# Tuning a nanobody against a Pseudomonas glutamine amidotransferase domain protein

The starting design is a nanobody that uses all three CDR loops and part of its framework to sit against a glutamine amidotransferase domain-containing protein from Pseudomonas.

Target sequence: MKKIACIQHLAEEGPGALADWALGRDVAIELFRGDLGQLPTHEDYDAYVLLGGPFNVVGADCPPWLEQEKVWLGNLLRKAKPVLGICLGGQLLADRLGAQVAPIDHPEGGWCEVELIGDGEDGGQNMQVLQWHERGFALPAGARHLARGSDWENQAYSVGDGMIGLQFHPEWTPQIVKALNHRFTAESPLPMPSPSDEARYARMHQWFFGLLDRWSASWSK

Starting nanobody: DVQLVESGGGLVQAGGSLRLSCAASGFTFSNYEDYWGRQAPGKGREWVSGILNGVDNTYYADSVKGRFTISRDNAKNTLYLQMNNLKPEDTALYYCARGILGPFYKAYWGQGTQVTVSS

This is the structural model for those sequences.
């Protein structure tokens, strides 16, 4: 059985659709609350997922536990472990790969459109995704650019076979969005889920499952 | 408006103890995390201990585990660091920090209190 160590950084931002995919593929997930100082104490995992959170990976607002997570992640990357980073996690991965993470001119929130890049079946297609961020990442050296947006260009990248960073939240479910809206009230830009959103969630999750299938095919290398 | 003020530093012999305090004022939010950090001369900041989001969720750097104890008195809005069995390498400026867990995290830092451990 393949096993993922999943680093969660906020109670409301659990693995979401990643858990649905893992259950359907007989993949085990072990959760670690990085925001509570919990990180894996060993490296007997096939892959690692870094989830989102309302934090900054650089500067004076980077919390001490995230600085410790940076050191830990640097070690994983030196050992070429597969890593998927989502939002905060995508920025954290980019930072550890030497790319700049900085404020963006037009913060994104709610449903946004991205263009998928590549020569596969998805190349050139647009997709609605959930967003909530005020910072973005530059592409790491040697990265493939996997998705772009009109307000922020660098929406997804990959480096080598096993490292993937996403700025948007393909893992979010209606339950997670409801929890975030309850937690942050009027400060949340996320529309309350409704039946009219079902197709957008389904399309985004189907894309995410395809990404995870391709990513997980590379884990034994 | 918001303020963190450390106290309790000083000179102490190796093997001794000190208790640091951090008085917090002006904060109106109820969701926050508290930390102690330190900075030795010519070195970067080091995270020492924290009371993370949640009751009984304490963190300690490996270098201080078993020797330092963090605690908080909510009635006095005061954070503490009990430092036992002090070593010369513990010599540093110790500062507290409070992170406000809003839609965008914001950290506030105190100015620090000096701890000097002599052999």
């Amino acid at each position: 059985m393949k096993k993922i160590a999943c680093i969660q950084h906020l109670a409301e931002e659990g693995p979401g659709a990643l858990a649905d995919w893992a259950l359907g593929r007989d993949v085990a997930i072990e959760l670690f609350r990085g925001d509570l100082g919990q990180l894996p104490t060993h490296e007997d995992y096939d892959a690692y997922v870094l989830l989102g959170g309302p934090f900054n990976v650089v500067g004076a607002d980077c919390p001490p536990w995230l600085e410790q997570e940076k050191v830990w992640l640097g070690n994983l990357l030196r050992k070429a472990k597969p890593v998927l980073g989502i939002c905060l996690g995508g920025q954290l991965l980019a930072d550890r790969l030497g790319a700049q993470v900085a404020p963006i001119d037009h913060p994104e929130g709610g449903w946004c459109e991205v263009e998928l890049i590549g020569d596969g079946e998805d190349g050139g297609q647009n997709m609605q995704v959930l967003q909530w961020h005020e910072r973005g990442f530059a592409l790491p050296a040697g990265a493939r650019h996997l998705a772009r947006g009109s307000d922020w260009e660098n929406q997804a990248y990959s480096v080598g076979d096993g490292m993937i960073g996403l700025q948007f939240h393909p893992e979010w479910t209606p339950q997670i969005v409801k929890a975030l809206n309850h937690r942050f009230t009027a400060e949340s830009p996320l529309p309350m889920p409704s039946p009219s959103d079902e197709a957008r969630y389904a399309r985004m999750h189907q894309w995410f499952f395809g990404l995870l299938d391709r990513w997980s095919a590379s884990w034994s290398k | 408006d918001v303020q963190l003020v450390e106290s309790g530093g000083g000179l102490v012999q190796a093997g001794g103890s000190l208790r640091l305090s951090c008085a917090a004022s002006g904060f109106t939010f109820s969701n926050y995390e508290d930390y102690w950090g330190r900075q030795a001369p010519g070195k970067g900041r080091e995270w020492v201990s924290g009371i993370l989001n949640g009751v009984d969720n304490t963190y300690y750097a490996d270098s201080v585990k078993g020797r330092f104890t963090i605690s908080r008195d909510n009635a006095k809005n005061t954070l503490y660091l009990q430092m036992n069995n002090l070593k010369p390498e513990d010599t540093a400026l110790y500062y507290c920090a409070r992170g406000i867990l809003g839609p965008f995290y914001k950290a506030y830092w105190g100015q620090g209190t000096q701890v000097t451990v002599s052999s």

Residues are numbered sequentially along each chain, not by an antibody scheme. All structures and effects on binding are computed predictions rather than measurements.

The nanobody's Y35 and W47 rest against target P64 and W65, while CDR2 covers target L36. CDR3 reaches from the target loop holding F55 and D61 across to target E134, F184 and E187. This design is the first running best.

## L52Y/G102M/P103N

In CDR2, L52 rests on target L36. In CDR3, G102 grazes target P54 and F184, and P103 lies against target F184 and E187. Changing all three is predicted to weaken binding.

N103 hydrogen-bonds to target E187 but gives up F184, while Y52 and M102 only skim the surface. Lost nonpolar contact may outweigh the new bond.

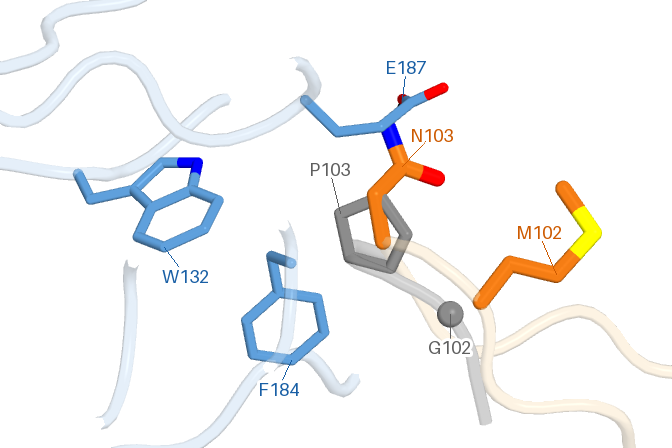
P103N and G102M near target W132, F184 and E187, with old side chains gray, new ones orange and target residues blue. Here and below, any dashes link polar atoms that lie close in one sampled model; the discussion ignores those that don't recur across predictions.

## N57Y

N57 in CDR2 sits against target L36. Tyrosine here is predicted to weaken binding sharply.

The nanobody can no longer be placed reliably, so there are no contacts to explain the drop.

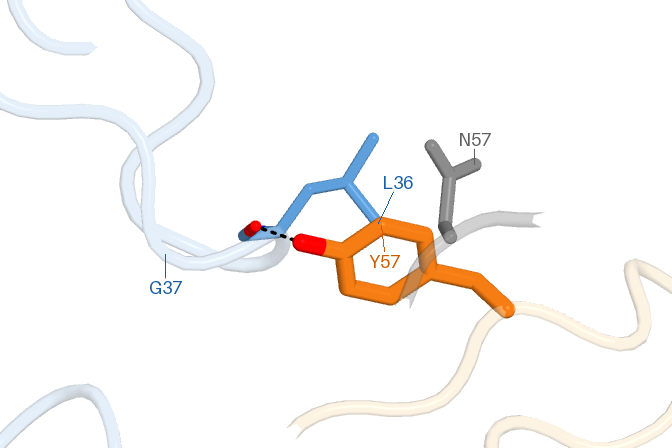
N57Y beside target L36 and G37.

## N53W/P103V/Y105F

N53 in CDR2 brushes target L36, and P103 meets target F184 and E187. Y105 in CDR3 lies against target F55, D61 and P63, with a backbone hydrogen bond to P54. The prediction is weaker binding.

W53 finds no steady partner, V103 loses target F184, and F105 loses target D61. Those losses may outweigh gains elsewhere, including a salt bridge from framework R45 to target E67.

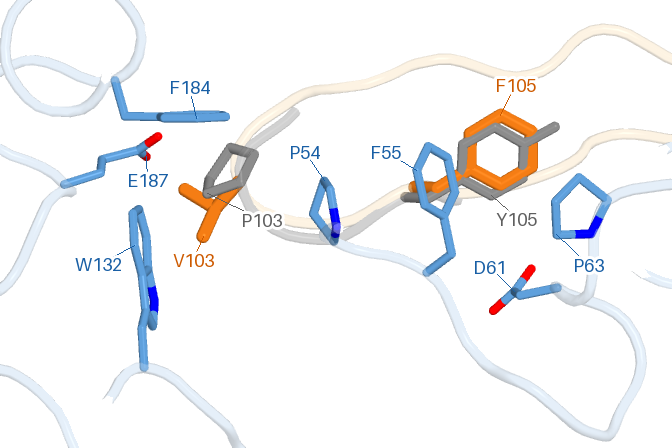
Y105F and P103V with target F55, D61, F184 and E187.

## E33V/P103S/F104H

E33 in CDR1 lightly touches target D35 and W65. P103 contacts target F184 and E187, and its neighbour F104 leans on target E134. Binding is predicted to weaken greatly.

No dependable binding geometry emerges, and the three changes cannot be separated.

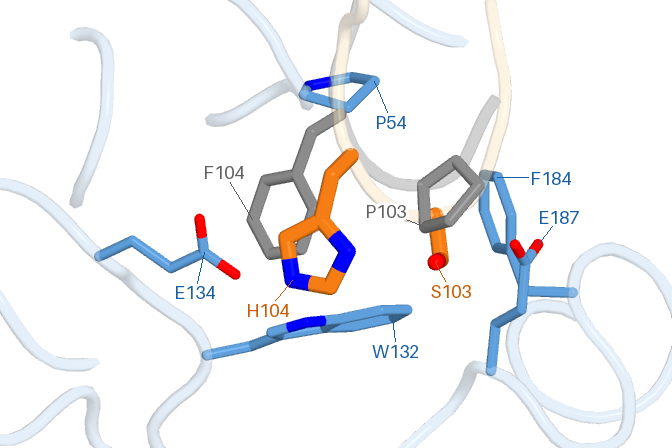
P103S and F104H among target W132, E134, F184 and E187.

## E33M

This variant changes only E33, with its glancing contacts to target D35 and W65. Methionine is predicted to weaken binding severely.

The nanobody's placement again becomes uncertain. Glutamate's charge or polarity may help orient the interface, though its light contacts do not explain so large an effect.

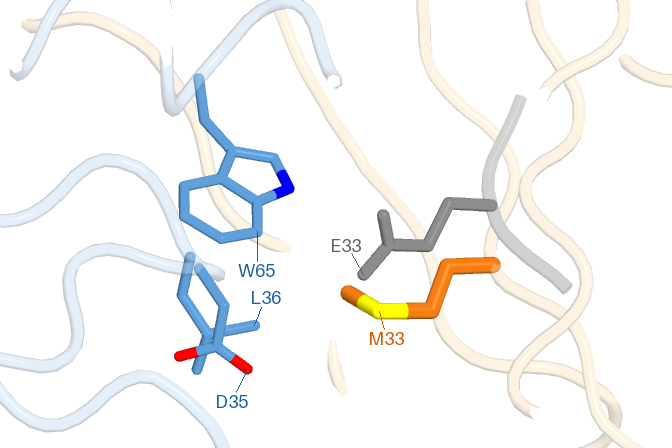
E33M near target D35, L36 and W65.

## L101I

L101 in CDR3 rests against target F55. Isoleucine is predicted to strengthen binding, and this variant becomes the running best.

I101 keeps that contact, while the nanobody's Y35 loses target W65. The contacts offer no clear explanation, but branching closer to the backbone may steady CDR3.

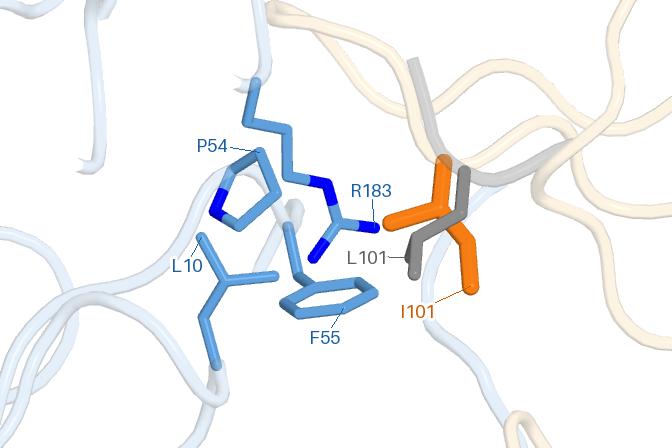
L101I with target L10, P54, F55 and R183.

## N53D/F104L/K106L

In the new running best, N53 grazes target L36 and R183, F104 lies against target W132 and E134, and CDR3's K106 brushes target D61. These changes are predicted to weaken binding substantially.

D53 forms salt bridges with target R33 and R183 but sits near the negative target D35. L104 keeps only faint contacts, and P103 loses target F184. Repulsion and looser CDR3 packing could both contribute.

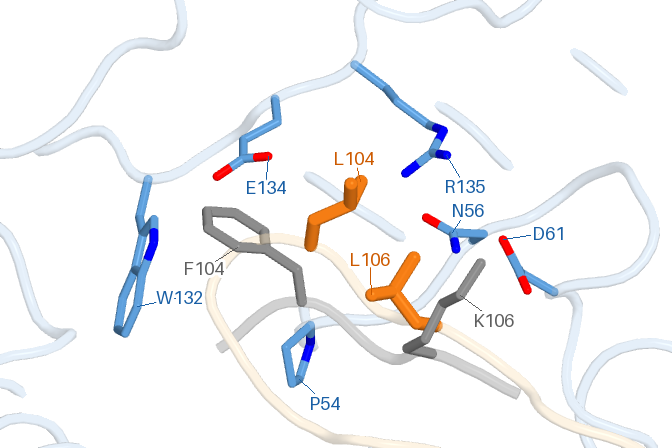
F104L and K106L near target D61, W132, E134 and R135.

## F104I

Here only F104, lying against target W132 and E134, changes. Isoleucine is predicted to weaken binding.

I104 keeps target E134 but loses W132. Nearby, I101 loses target F55 and Y105 loses target D61, suggesting that the broad phenyl ring helps seat the whole loop.

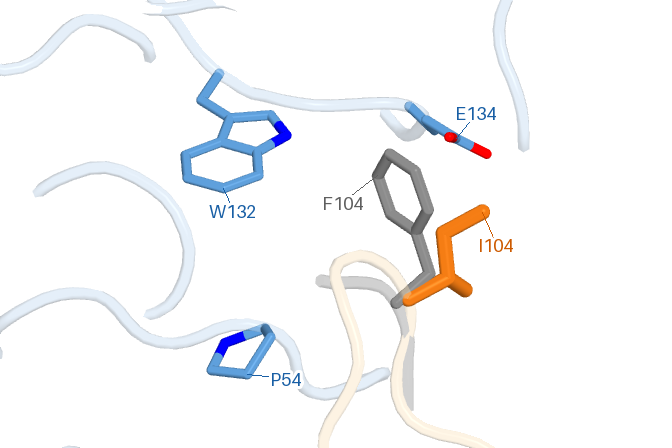
F104I beside target P54, W132 and E134.

## I101F/F104H/Y105F

I101 touches target F55, and F104 meets target W132 and E134. Y105 bonds to the backbone of target P54 and contacts F55, D61 and P63. Predicted binding is much weaker with these changes.

The nanobody shifts. F101 adds target P54 and F184, and H104 hydrogen-bonds to target E134. However, the backbone bond to P54 disappears, and P103 loses target W132 and F184. The larger F101 may displace its neighbours, though it is not tested alone.

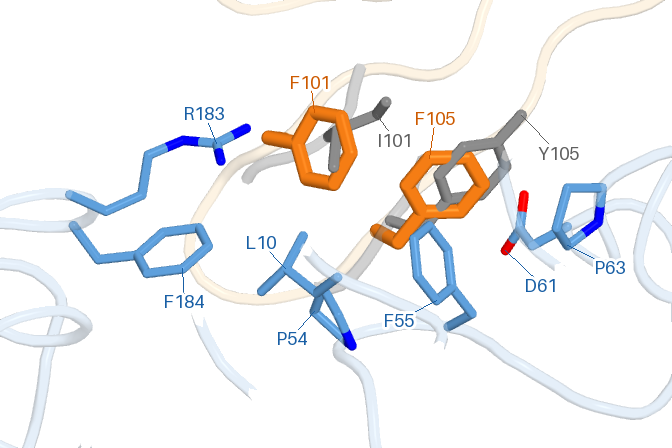
Y105F and I101F among target P54, F55, P63 and F184.

## A107T

A107 in CDR3 touches target D61 and hydrogen-bonds to it through the backbone. Threonine leaves predicted binding about the same and is not kept.

T107 adds a hydrogen bond to target D61, which may only repay the cost of taking polar groups out of water.

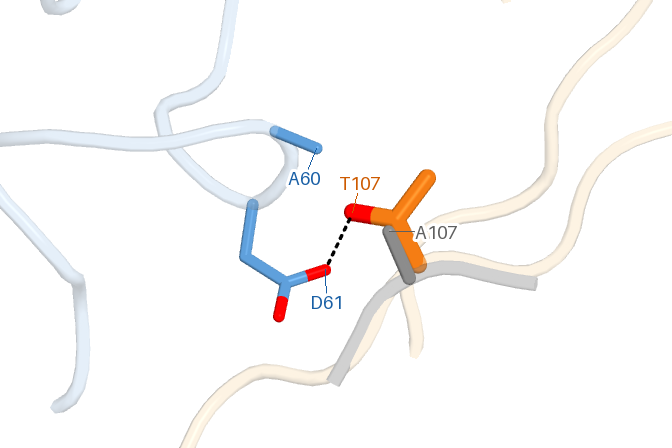
A107T beside target A60 and D61.

## Y105W

Y105 lies along target F55, D61 and P63, its backbone bonded to target P54. Tryptophan is predicted to weaken binding considerably.

W105 retains those partners, but the nanobody moves. I101 loses target F55, Y35 loses target P64, and E33 loses a hydrogen bond to target W65 while approaching the like-charged target D35. The bigger ring seems to fit at the expense of the wider interface.

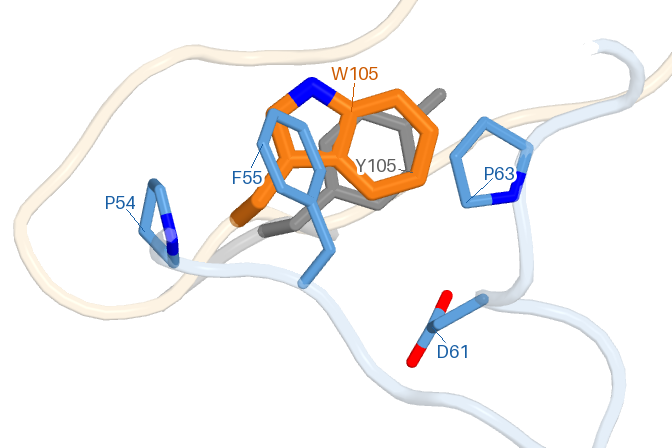
Y105W with target P54, F55, D61 and P63.

## N31D/L52R/N57Y

N31 in CDR1 hydrogen-bonds to target R183, while L52 and N57 both rest on target L36. The combination is predicted to strengthen binding and joins L101I in the running best.

D31 makes a salt bridge with target R183. R52 makes one with target D35 and hydrogen-bonds to its backbone, while both R52 and Y57 stay against target L36. Complementary charges plausibly help, despite R52's closeness to the positive target R33, but no single change can take the credit. N57Y alone was strongly unfavourable in the starting design, so its effect appears to depend on its surroundings.

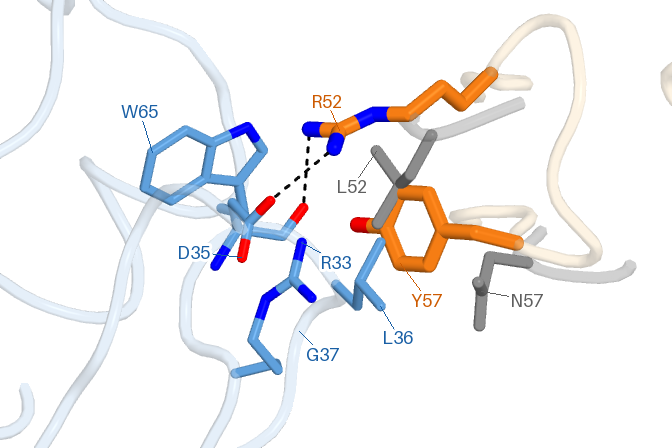
L52R and N57Y near target R33, D35 and L36.

## A107T in the new background

A107 still rests against target D61. Threonine again makes no appreciable difference to predicted binding, so alanine stays.

T107 hydrogen-bonds to target D61 and the nanobody's V55 reaches target L36, but R52 fits less closely against target D35. The gains and loss may cancel.

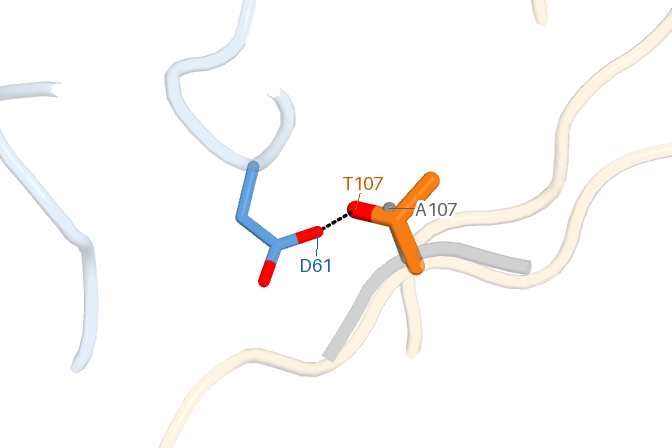
A107T next to target D61.

## P103L

P103 now nestles against target W132, F184 and E187. Leucine is predicted to weaken binding.

L103 reaches the same residues, although R52 loses its bond to the backbone of target D35. Since every variant replacing this proline fares worse, its rigid ring may matter for shaping CDR3.

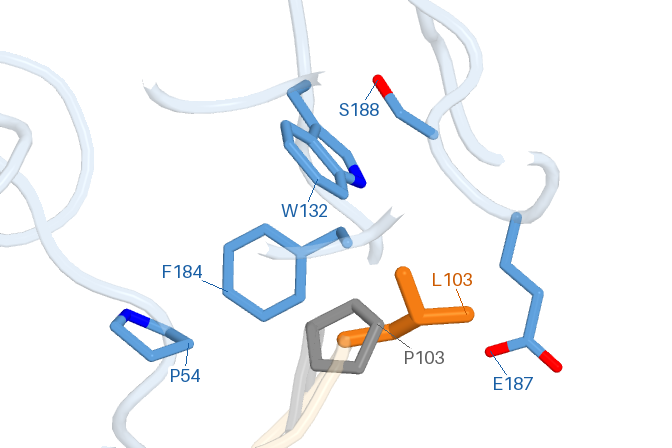
P103L among target W132, F184 and E187.

## E33L/Y35I/R52H

In CDR1, E33 skims target P63 and W65, and Y35 rests on target P64. R52 pairs with target D35 and touches L36. Replacing all three is predicted to weaken binding drastically.

The modelled complex is too uncertain to read contacts from. Every variant lacking the nanobody's E33 shares that result, though removing the tyrosine and arginine could also matter.

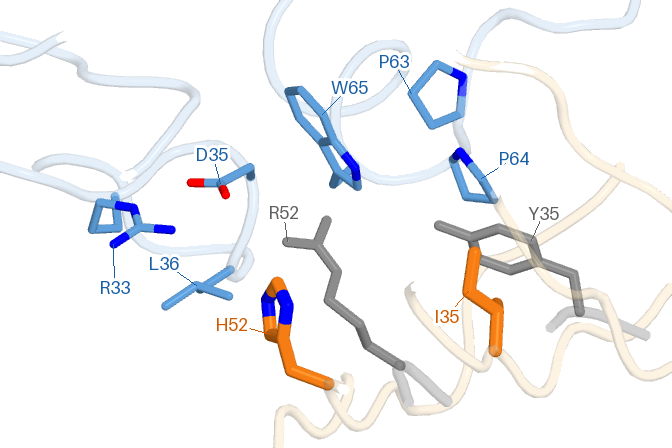
R52H and Y35I with target D35, L36, P64 and W65.

## Y59Q/F104H/K106N

Y59 in CDR2 lies against target P64 and Q68, F104 covers target W132, H133 and E134, and K106 grazes target D61. This variant is predicted to bind more weakly.

Q59 hydrogen-bonds to target Q68 and H104 to target E134, but their packing against P64, W132 and H133 is gone. N106 has no stable contact, and R52 loosens on target D35. Polar bonds seem a poor trade for these broad ring contacts.

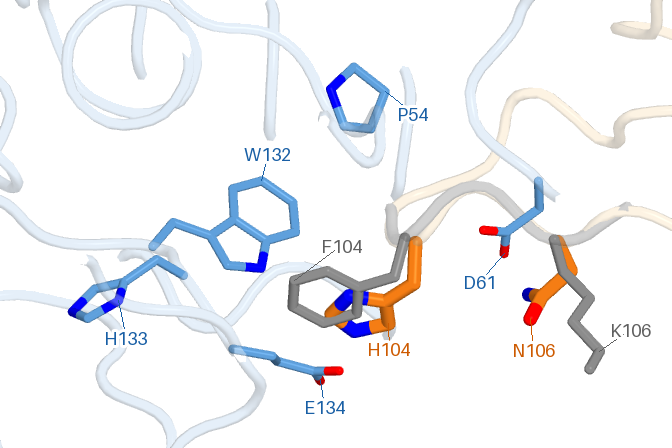
F104H and K106N near target D61, W132, H133 and E134.

## Y57F/K106R/A107T

Y57 sits on target L36, while K106 brushes target D61 and A107 rests against it. Predicted binding is essentially unchanged, and the running best stands.

F57 extends to target G37 and W65, R106 forms a salt bridge with target E134, and T107 hydrogen-bonds to target D61. The contacts do not explain why these additions bring no benefit.

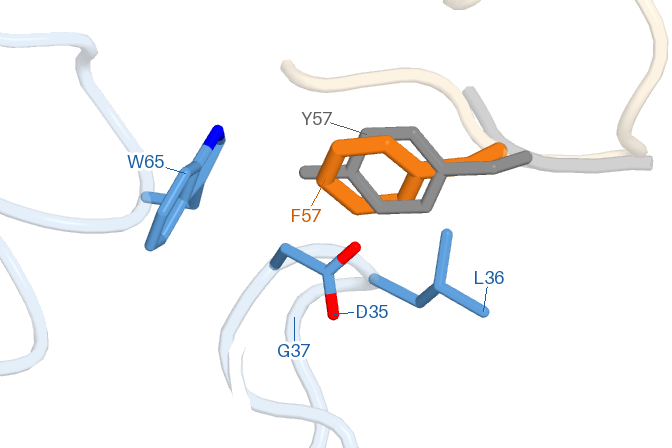
Y57F beside target D35, L36, G37 and W65.

## The final design

The best design carries N31D/L52R/N57Y/L101I and is predicted to bind much more strongly than the start, with a confidently modelled interface.

Final nanobody: DVQLVESGGGLVQAGGSLRLSCAASGFTFSDYEDYWGRQAPGKGREWVSGIRNGVDYTYYADSVKGRFTISRDNAKNTLYLQMNNLKPEDTALYYCARGIIGPFYKAYWGQGTQVTVSS

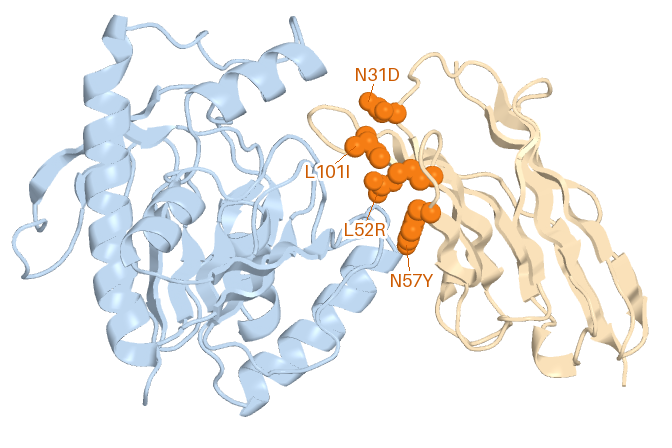
The final complex, with the target pale blue, the nanobody pale orange and side chains that differ from the start as orange spheres.

## What this target wants

The predictions favour a closely fitted, largely nonpolar CDR3: isoleucine at 101 against target F55, proline at 103 against target W132, F184 and E187, and phenylalanine at 104 across target W132, H133 and E134. Tyrosine suits 105, with its backbone bonded to target P54.

Around that core, they favour the combination of D31 facing target R183, R52 facing target D35 and an aromatic ring at 57 over target L36. The nanobody's Y35, W47 and Y59 supply rings around target P64. Its E33 is worth keeping despite sparse contacts, while position 107 accepts alanine or threonine.

The predictions argue against tryptophan at 105, replacing P103 or F104, adding Y57 alone to the starting design, and giving up close packing to gain a hydrogen bond.